The site considered here, on a TIGR04076 family protein from Clostridia, posed a problem of mixed chemistry. Its helical surface set aromatic and aliphatic side chains beside an aspartate and a run of small residues, with loops on either flank. A binder had to cover the nonpolar parts of this uneven surface while accommodating its charge and exposed backbone groups.

The target had the sequence MKKVSITVLRKQMYEDFAKQFLTDGIQLCDFFELGDRFLYEGGAVMPEGFCPWAWIDIYCSVSGLSAGATHTPWQKRDGVSVVCCTDGIRPVTFLLEAEEE

The starting design, a minibinder of 86 residues, was SEQEVLEALAEALRFLVSVILAGLVDADSVLDKLMRGFGIRLNDLKKFEVMLEVLRRAVKEYPGNPQLEKLYEMVRERVEEIRRAQ

Predicted starting complex, target first:
Amino acid sequence: MKKVSITVLRKQMYEDFAKQFLTDGIQLCDFFELGDRFLYEGGAVMPEGFCPWAWIDIYCSVSGLSAGATHTPWQKRDGVSVVCCTDGIRPVTFLLEAEEE
Amino acid sequence: SEQEVLEALAEALRFLVSVILAGLVDADSVLDKLMRGFGIRLNDLKKFEVMLEVLRRAVKEYPGNPQLEKLYEMVRERVEEIRRAQ
């Protein structure tokens, strides 16, 4: 089992949907900041300080990478995944990287 | 290793069963998360069989949950479809 780093790559807003469906003045996700990093070290254990809702969304991808699951040929290489939470209007995108050991 | 992937898949599914029982996700979401996270193709018999065994035990232990039963049936039907194609 490999450790997996989780990095916040991007916070986004689909502004047309936000204007139509969300309260005026709503801002990007305030739980994560760009560049935040977390380390998964095994088991069904959420890293310290992570968001429980986002964890439900990404845990299988994190666990799969840790165990050596492969995603080629649709990805360029194995050991890396880009995933997001399920917020359809203000998603947070994470980079998952399995350690090279 | 393939064995490590199968063990992690079973562990992940057991966790997601607890999330189903808490009413926080549905069967379709769980299946999608597992297939994406573990790179599961529609014809991956071994991974679907691992999921089926976890779900068979879970349905026996927690009878009457509609989403858990739906997930069990989806995986069971998929295993049967793969076996018939072989």

Every structure and binding outcome described here was computed, and none was measured. Each mutant was made from the best design available at the time, the incumbent, and compared with it.

The first mutant carried L34F in the binder's second helix, where leucine had rested against target C60. The replacement was predicted to leave the binder weaker. No reliable bound structure emerged, so the new contacts were unknown, but a rigid aromatic ring may have been too bulky for the space beside the cysteine.

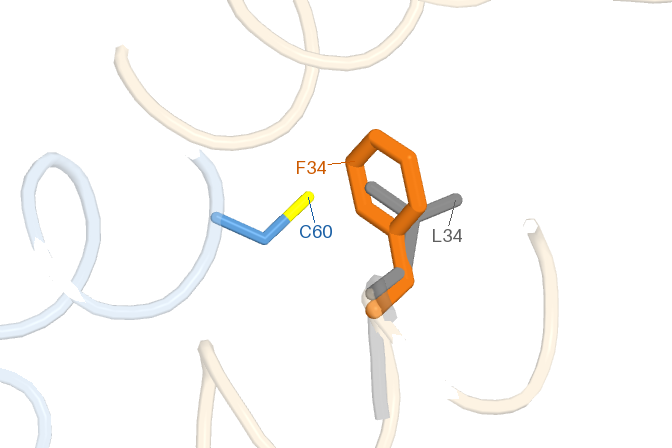
L34F beside target C60, with the old side chain in gray, the new one in orange and target residues in blue. These views use one predicted model apiece and draw its polar contacts as dashes; the discussion ignores those that don't recur across predictions.

In the first helix, A12L replaced an alanine that lay against target Y59. With leucine in place, predicted affinity fell. The binder could not be placed with confidence, which suggested that the helix approached the tyrosine too closely to admit much more than a methyl group.

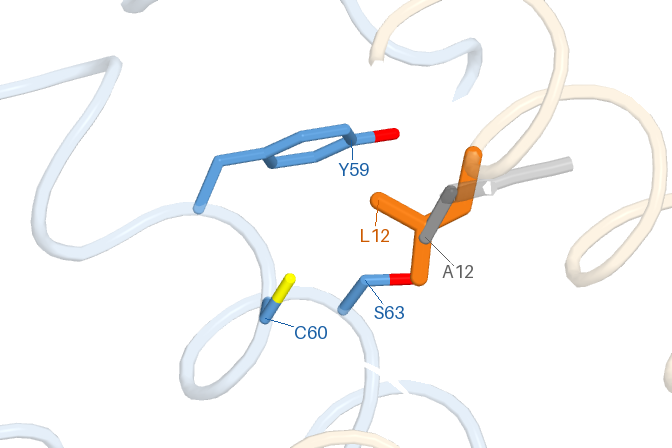
A12L with target Y59, C60 and S63.

E11R and G37N were introduced together. Binder E11 had contacted target G43, while G37, in the second helix, had grazed target C60, S61, G64, A69 and H71. The pair lowered the computed affinity and gave no dependable complex. Either the charge reversal or the addition of a side chain at the glycine could have been responsible.

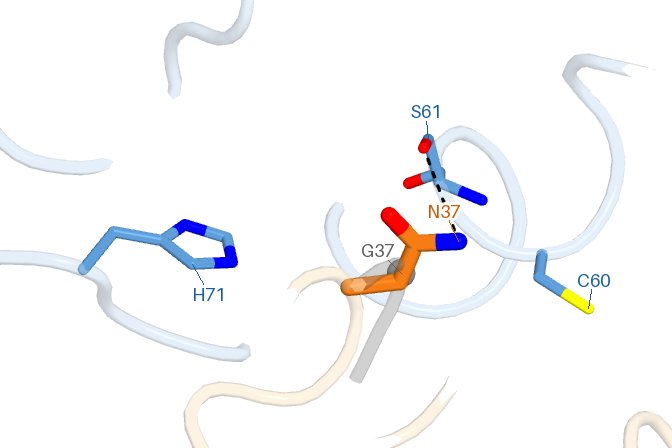
G37N with target C60, S61 and H71.

A8Q lengthened a first-helix alanine that had only brushed target M1, S63 and A67. Set against the incumbent, this mutant was predicted to bind more weakly. Its placement was uncertain, but the alanine's light contacts may have reflected a narrow gap, poorly suited to a long polar side chain.

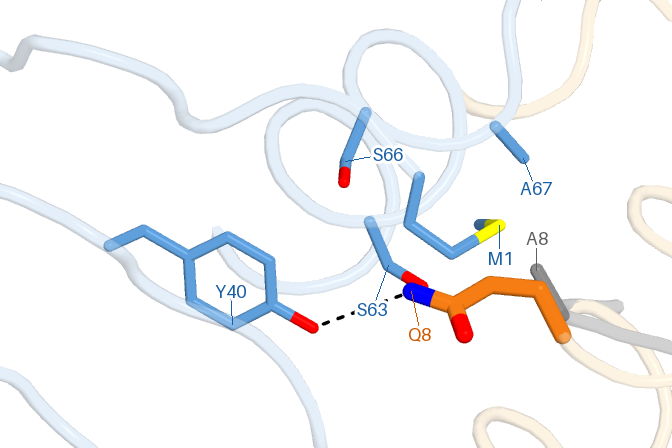
A8Q with target M1, Y40, S63, S66 and A67.

The next mutant combined Q3E, in the first helix, with Y62N, in a binder loop; neither original residue had a persistent contact with the target. The prediction classed it as roughly affinity-neutral. The new residues also stayed clear of the interface, which probably explained why an added charge and a lost ring mattered so little.

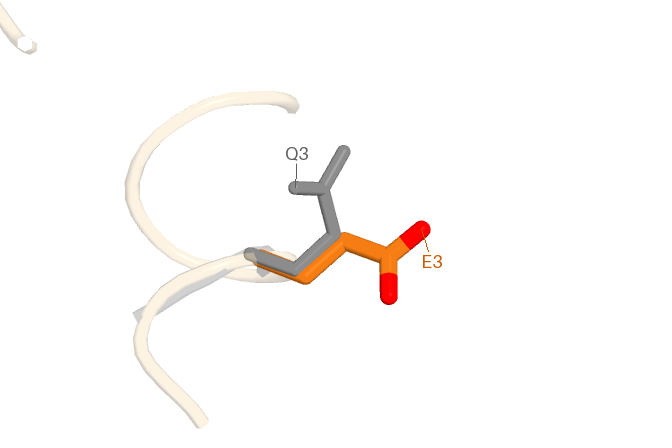
Q3E, with no target residue near enough to be drawn.

V5Q and G37Q placed glutamines at a first-helix valine that had covered target A67 and G68, and at the glycine near target C60 and H71. With both swapped in, the binder ended up weaker in the prediction and lacked a credible binding mode. Loss of a compact nonpolar contact and crowding at position 37 were both plausible causes.

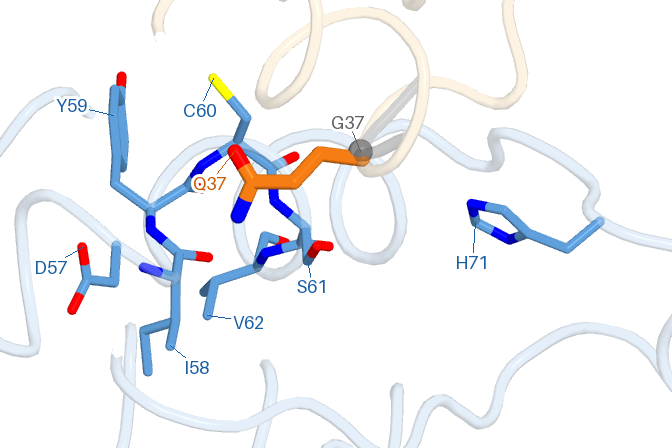
G37Q overlaid on the incumbent's bound structure, with target D57 through V62 and H71.

K46R exchanged one basic residue for another in the third helix, where the lysine had made no lasting target contact. It was expected to leave the binder about as good as before. The arginine likewise found no partner on the target, as might be expected of a conservative change away from the interface.

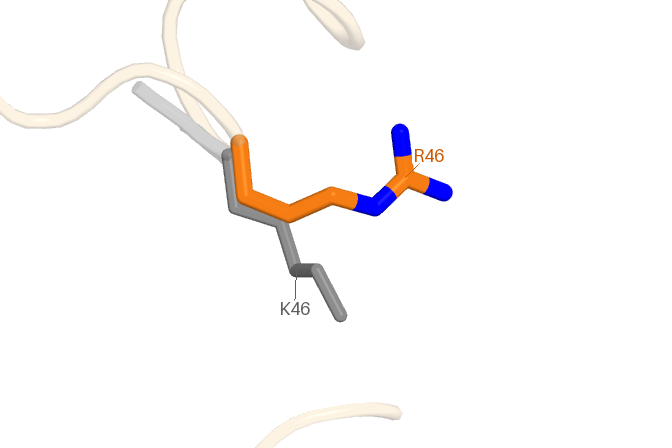
K46R, with no target residue within drawing range.

G37M altered only the glycine that skimmed the target's C60 to H71 region. When methionine was put there, modelled affinity dropped, and no trustworthy complex was obtained. Because this replacement stood alone, it showed that a change at position 37 was sufficient to do harm, probably because even a flexible side chain lacked room.

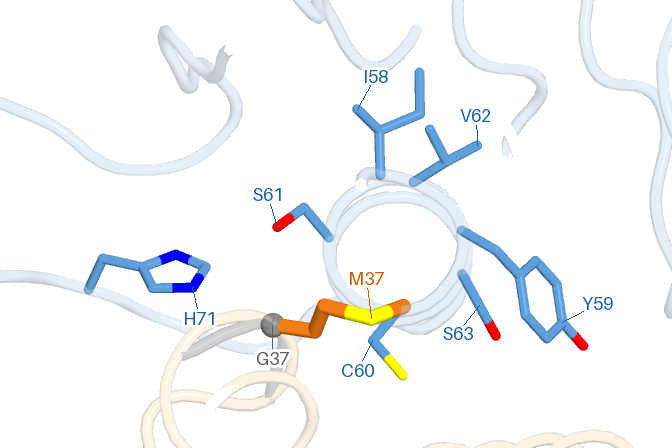
G37M overlaid on the incumbent's bound structure, with target I58 through S63 and H71.

G37H offered a polar ring in place of the same lightly contacting glycine. Its introduction lowered predicted affinity, again without a settled placement. Amide, thioether and imidazole side chains had now all appeared here in weaker mutants, suggesting that the absence of a side chain let the binder's backbone approach the target.

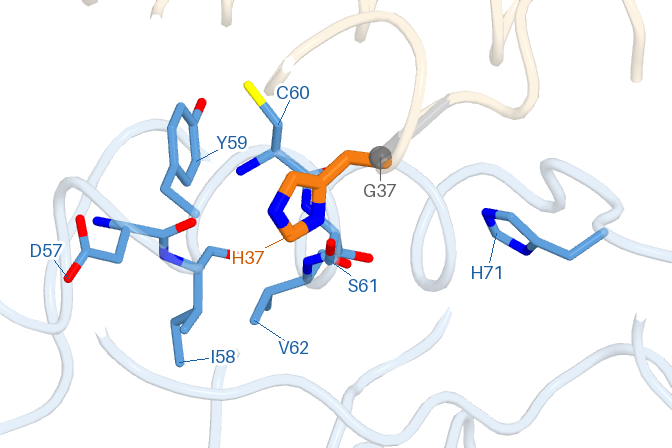
G37H overlaid on the incumbent's bound structure, with target D57 through V62 and H71.

K33S and L34D changed neighbors in the second helix. The lysine had formed a salt bridge with target D57 and lain along I56 and C60, and the leucine had also touched C60. Relative to the incumbent, the mutant was computed to bind less tightly, and its position on the target was unresolved. Serine could not preserve the salt bridge, and aspartate brought negative charge to a nonpolar contact not far from D57; either might have caused the loss.

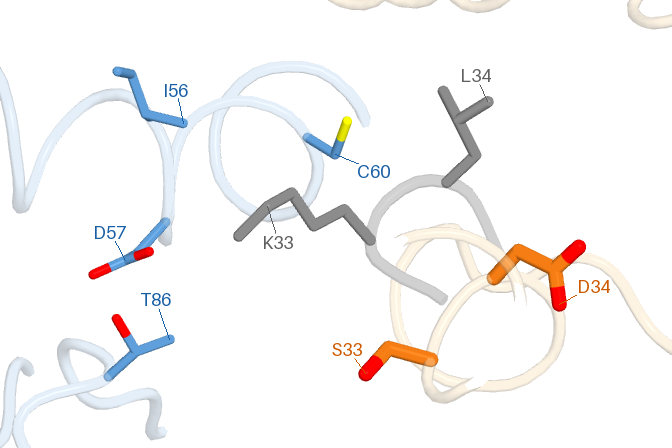
K33S and L34D overlaid on the incumbent's bound structure, with target I56, D57, C60 and T86.

F15W enlarged a first-helix aromatic residue that had sat against target A44 and Y59. This replacement was classed as affinity-enhancing in the prediction, and the mutant became the incumbent. Tryptophan kept both contacts and also reached target W55 and I56. The broader indole ring probably buried hydrophobic surface that phenylalanine had left uncovered.

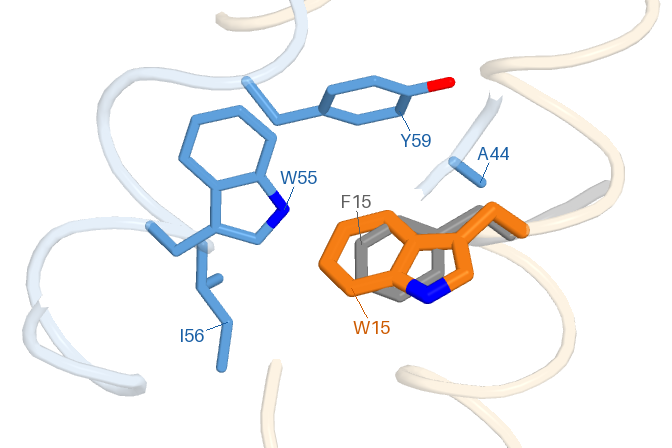
F15W with target A44, W55, I56 and Y59.

On that background came E4T and L34A. The glutamate, early in the first helix, had hydrogen-bonded to the backbone of target M1, and the leucine had leaned on C60. With both swapped in, the binder ended up with stronger predicted binding, and both were carried forward. Threonine gave up the hydrogen bond but nestled against target M1 and A67, while alanine retained only a faint contact with C60. Better packing at position 4 or less crowding at 34, in keeping with the L34F result, could have explained the gain.

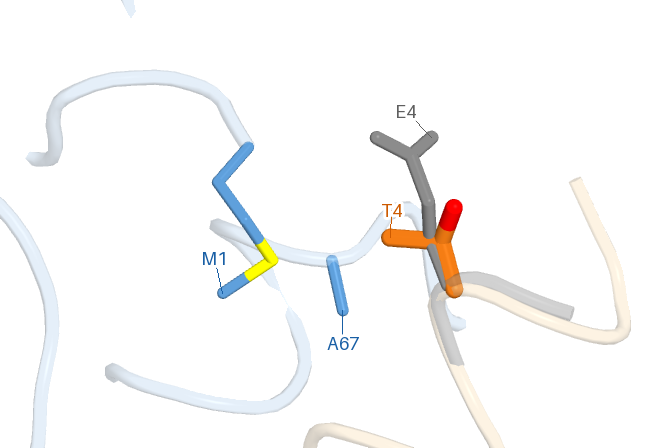
E4T with target M1 and A67.

E11P and R36L replaced the glutamate beside target G43 and a second-helix arginine whose backbone had hydrogen-bonded to target H71. Together they were predicted to leave the binder far weaker, with no convincing bound arrangement. Proline lacks the amide hydrogen needed within a helix and may have distorted the first one, although a contribution from the leucine could not be excluded.

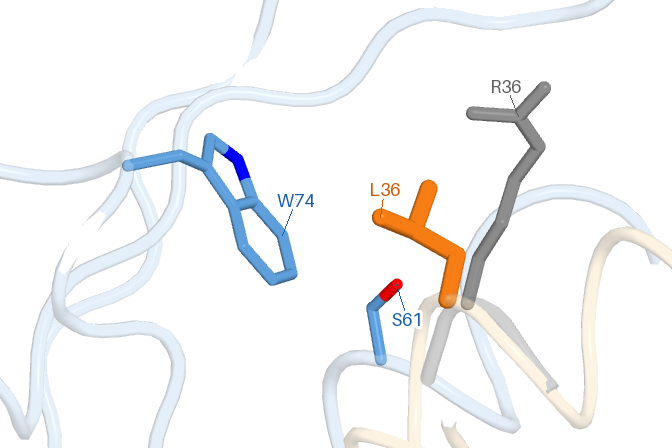
R36L with target S61 and W74.

A12F put an aromatic ring at the alanine facing target Y59. Computed affinity fell sharply, and the complex could not be modelled reliably. Two aromatic rings can stack favorably when space permits, but this result, like that for leucine, implied that there was too little.

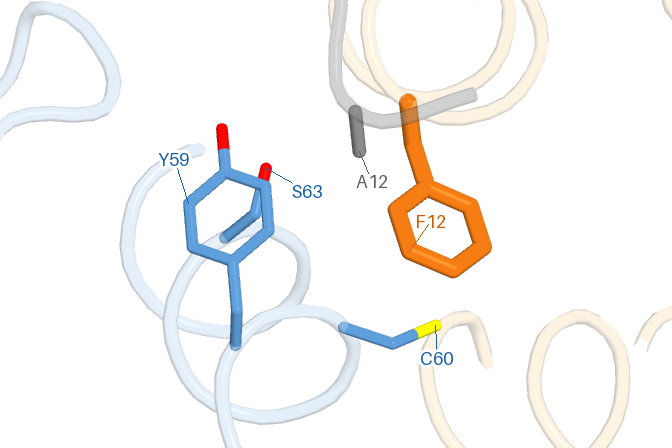
A12F with target Y59, C60 and S63.

L16M was paired with R36Q. The leucine, in the first helix, had scarcely reached target C60, and the arginine had bonded through its backbone to H71. Introducing the pair raised predicted affinity, and this mutant took over as the incumbent. Methionine settled against C60 and glutamine preserved the backbone hydrogen bond, while binder K33 lost its contact with target I56. The unbranched methionine may have fitted the cysteine better, but its effect was not separated from that of the glutamine.

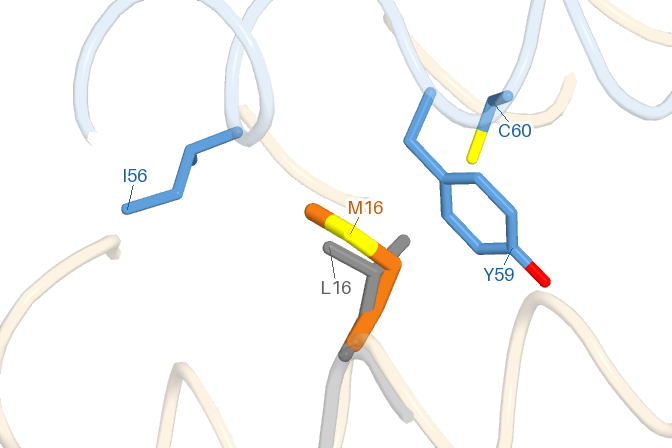
L16M with target I56, Y59 and C60.

A12V made a smaller enlargement of the alanine against target Y59. Compared with the incumbent, the mutant was predicted to be the weaker binder. Valine kept the Y59 contact and added one with C60, so the contacts alone did not explain the loss. Its branched side chain may have strained a tight fit, consistent with leucine and phenylalanine, and it also favors helices less than alanine does.

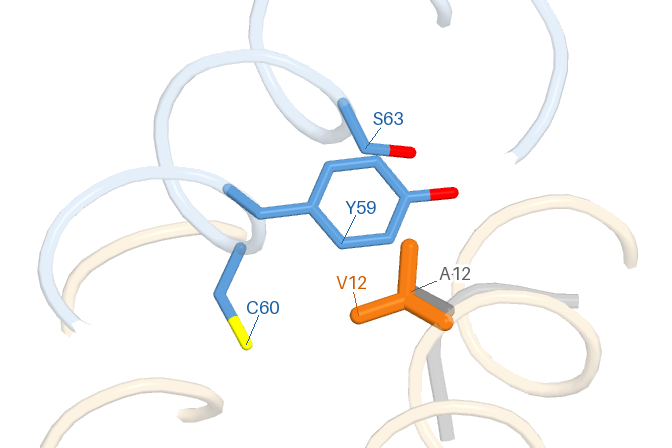
A12V with target Y59, C60 and S63.

T4E and W15F restored two starting residues, removing the threonine against target M1 and A67 and the tryptophan against A44, W55, I56 and Y59. The prediction classed this mutant as strongly affinity-reducing. Glutamate only grazed M1 and A67, and phenylalanine retained just A44 and Y59. Elsewhere, binder A8 lost touch with target M1, and binder L24 with target I56. The reverted positions may therefore have helped to seat their surroundings, though only tryptophan had shown a benefit on its own.

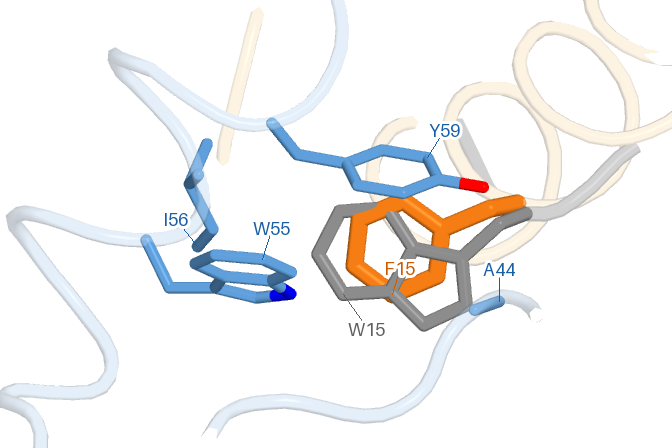
W15F with target A44, W55, I56 and Y59.

G39I replaced a glycine in the loop after the second helix, which had lightly touched target T70 and H71. With isoleucine swapped in, the binder ended up much weaker in the calculation and had no well-defined placement. A branched side chain may have collided with the target's loop or prevented a backbone turn that glycine allowed.

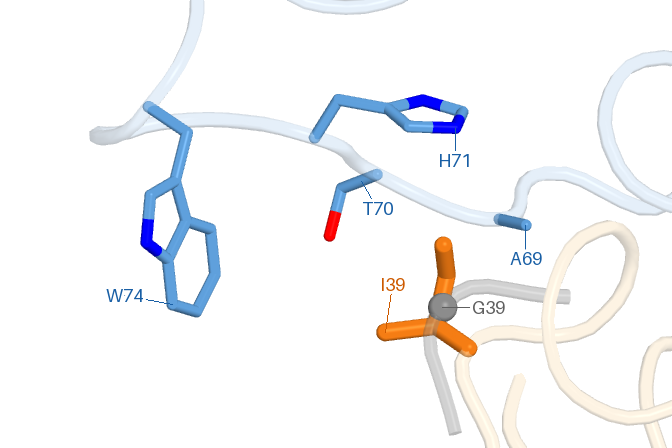
G39I with target A69, T70, H71 and W74.

The best design overall carried E4T, F15W, L16M, L34A and R36Q. It was predicted to bind far better than the starting design, with a confidently modelled interface.

Its sequence was SEQTVLEALAEALRWMVSVILAGLVDADSVLDKAMQGFGIRLNDLKKFEVMLEVLRRAVKEYPGNPQLEKLYEMVRERVEEIRRAQ

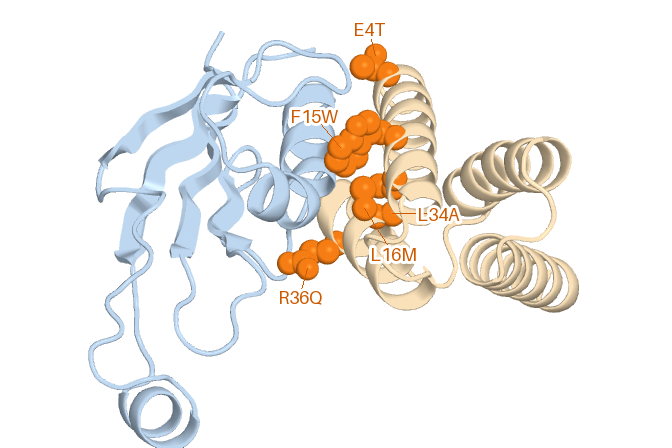
The final complex, with the target in pale blue, the binder in pale orange and side chains that differ from the start as orange spheres.

For this target, the predictions favored a broad aromatic side chain at binder position 15, where tryptophan spanned target A44, W55, I56 and Y59. Binder V19 and L24 extended the nonpolar cover over target I56, with L24 also reaching W53, while M16 and F38 met target C60. Compact T4, V5 and A8 suited the patch formed by target M1 and A67 to A69, and binder E11 lay against target G43. The polar links were a salt bridge from binder K33 to target D57 and backbone hydrogen bonds from Q36 and G37 to target H71. Support for T4, M16, A34 and Q36 came only from paired replacements.

The predictions equally favored keeping the closest approaches small, with alanine at binder positions 8 and 12, glycine at 37 and 39, and no aromatic ring at 34. Proline within the first helix and removal of the K33 salt bridge were best avoided, although neither was tested alone, and replacements away from the interface offered no predicted gain. Added bulk was favored where it could reach uncovered hydrophobic surface, and disfavored where the binder already lay close to the target.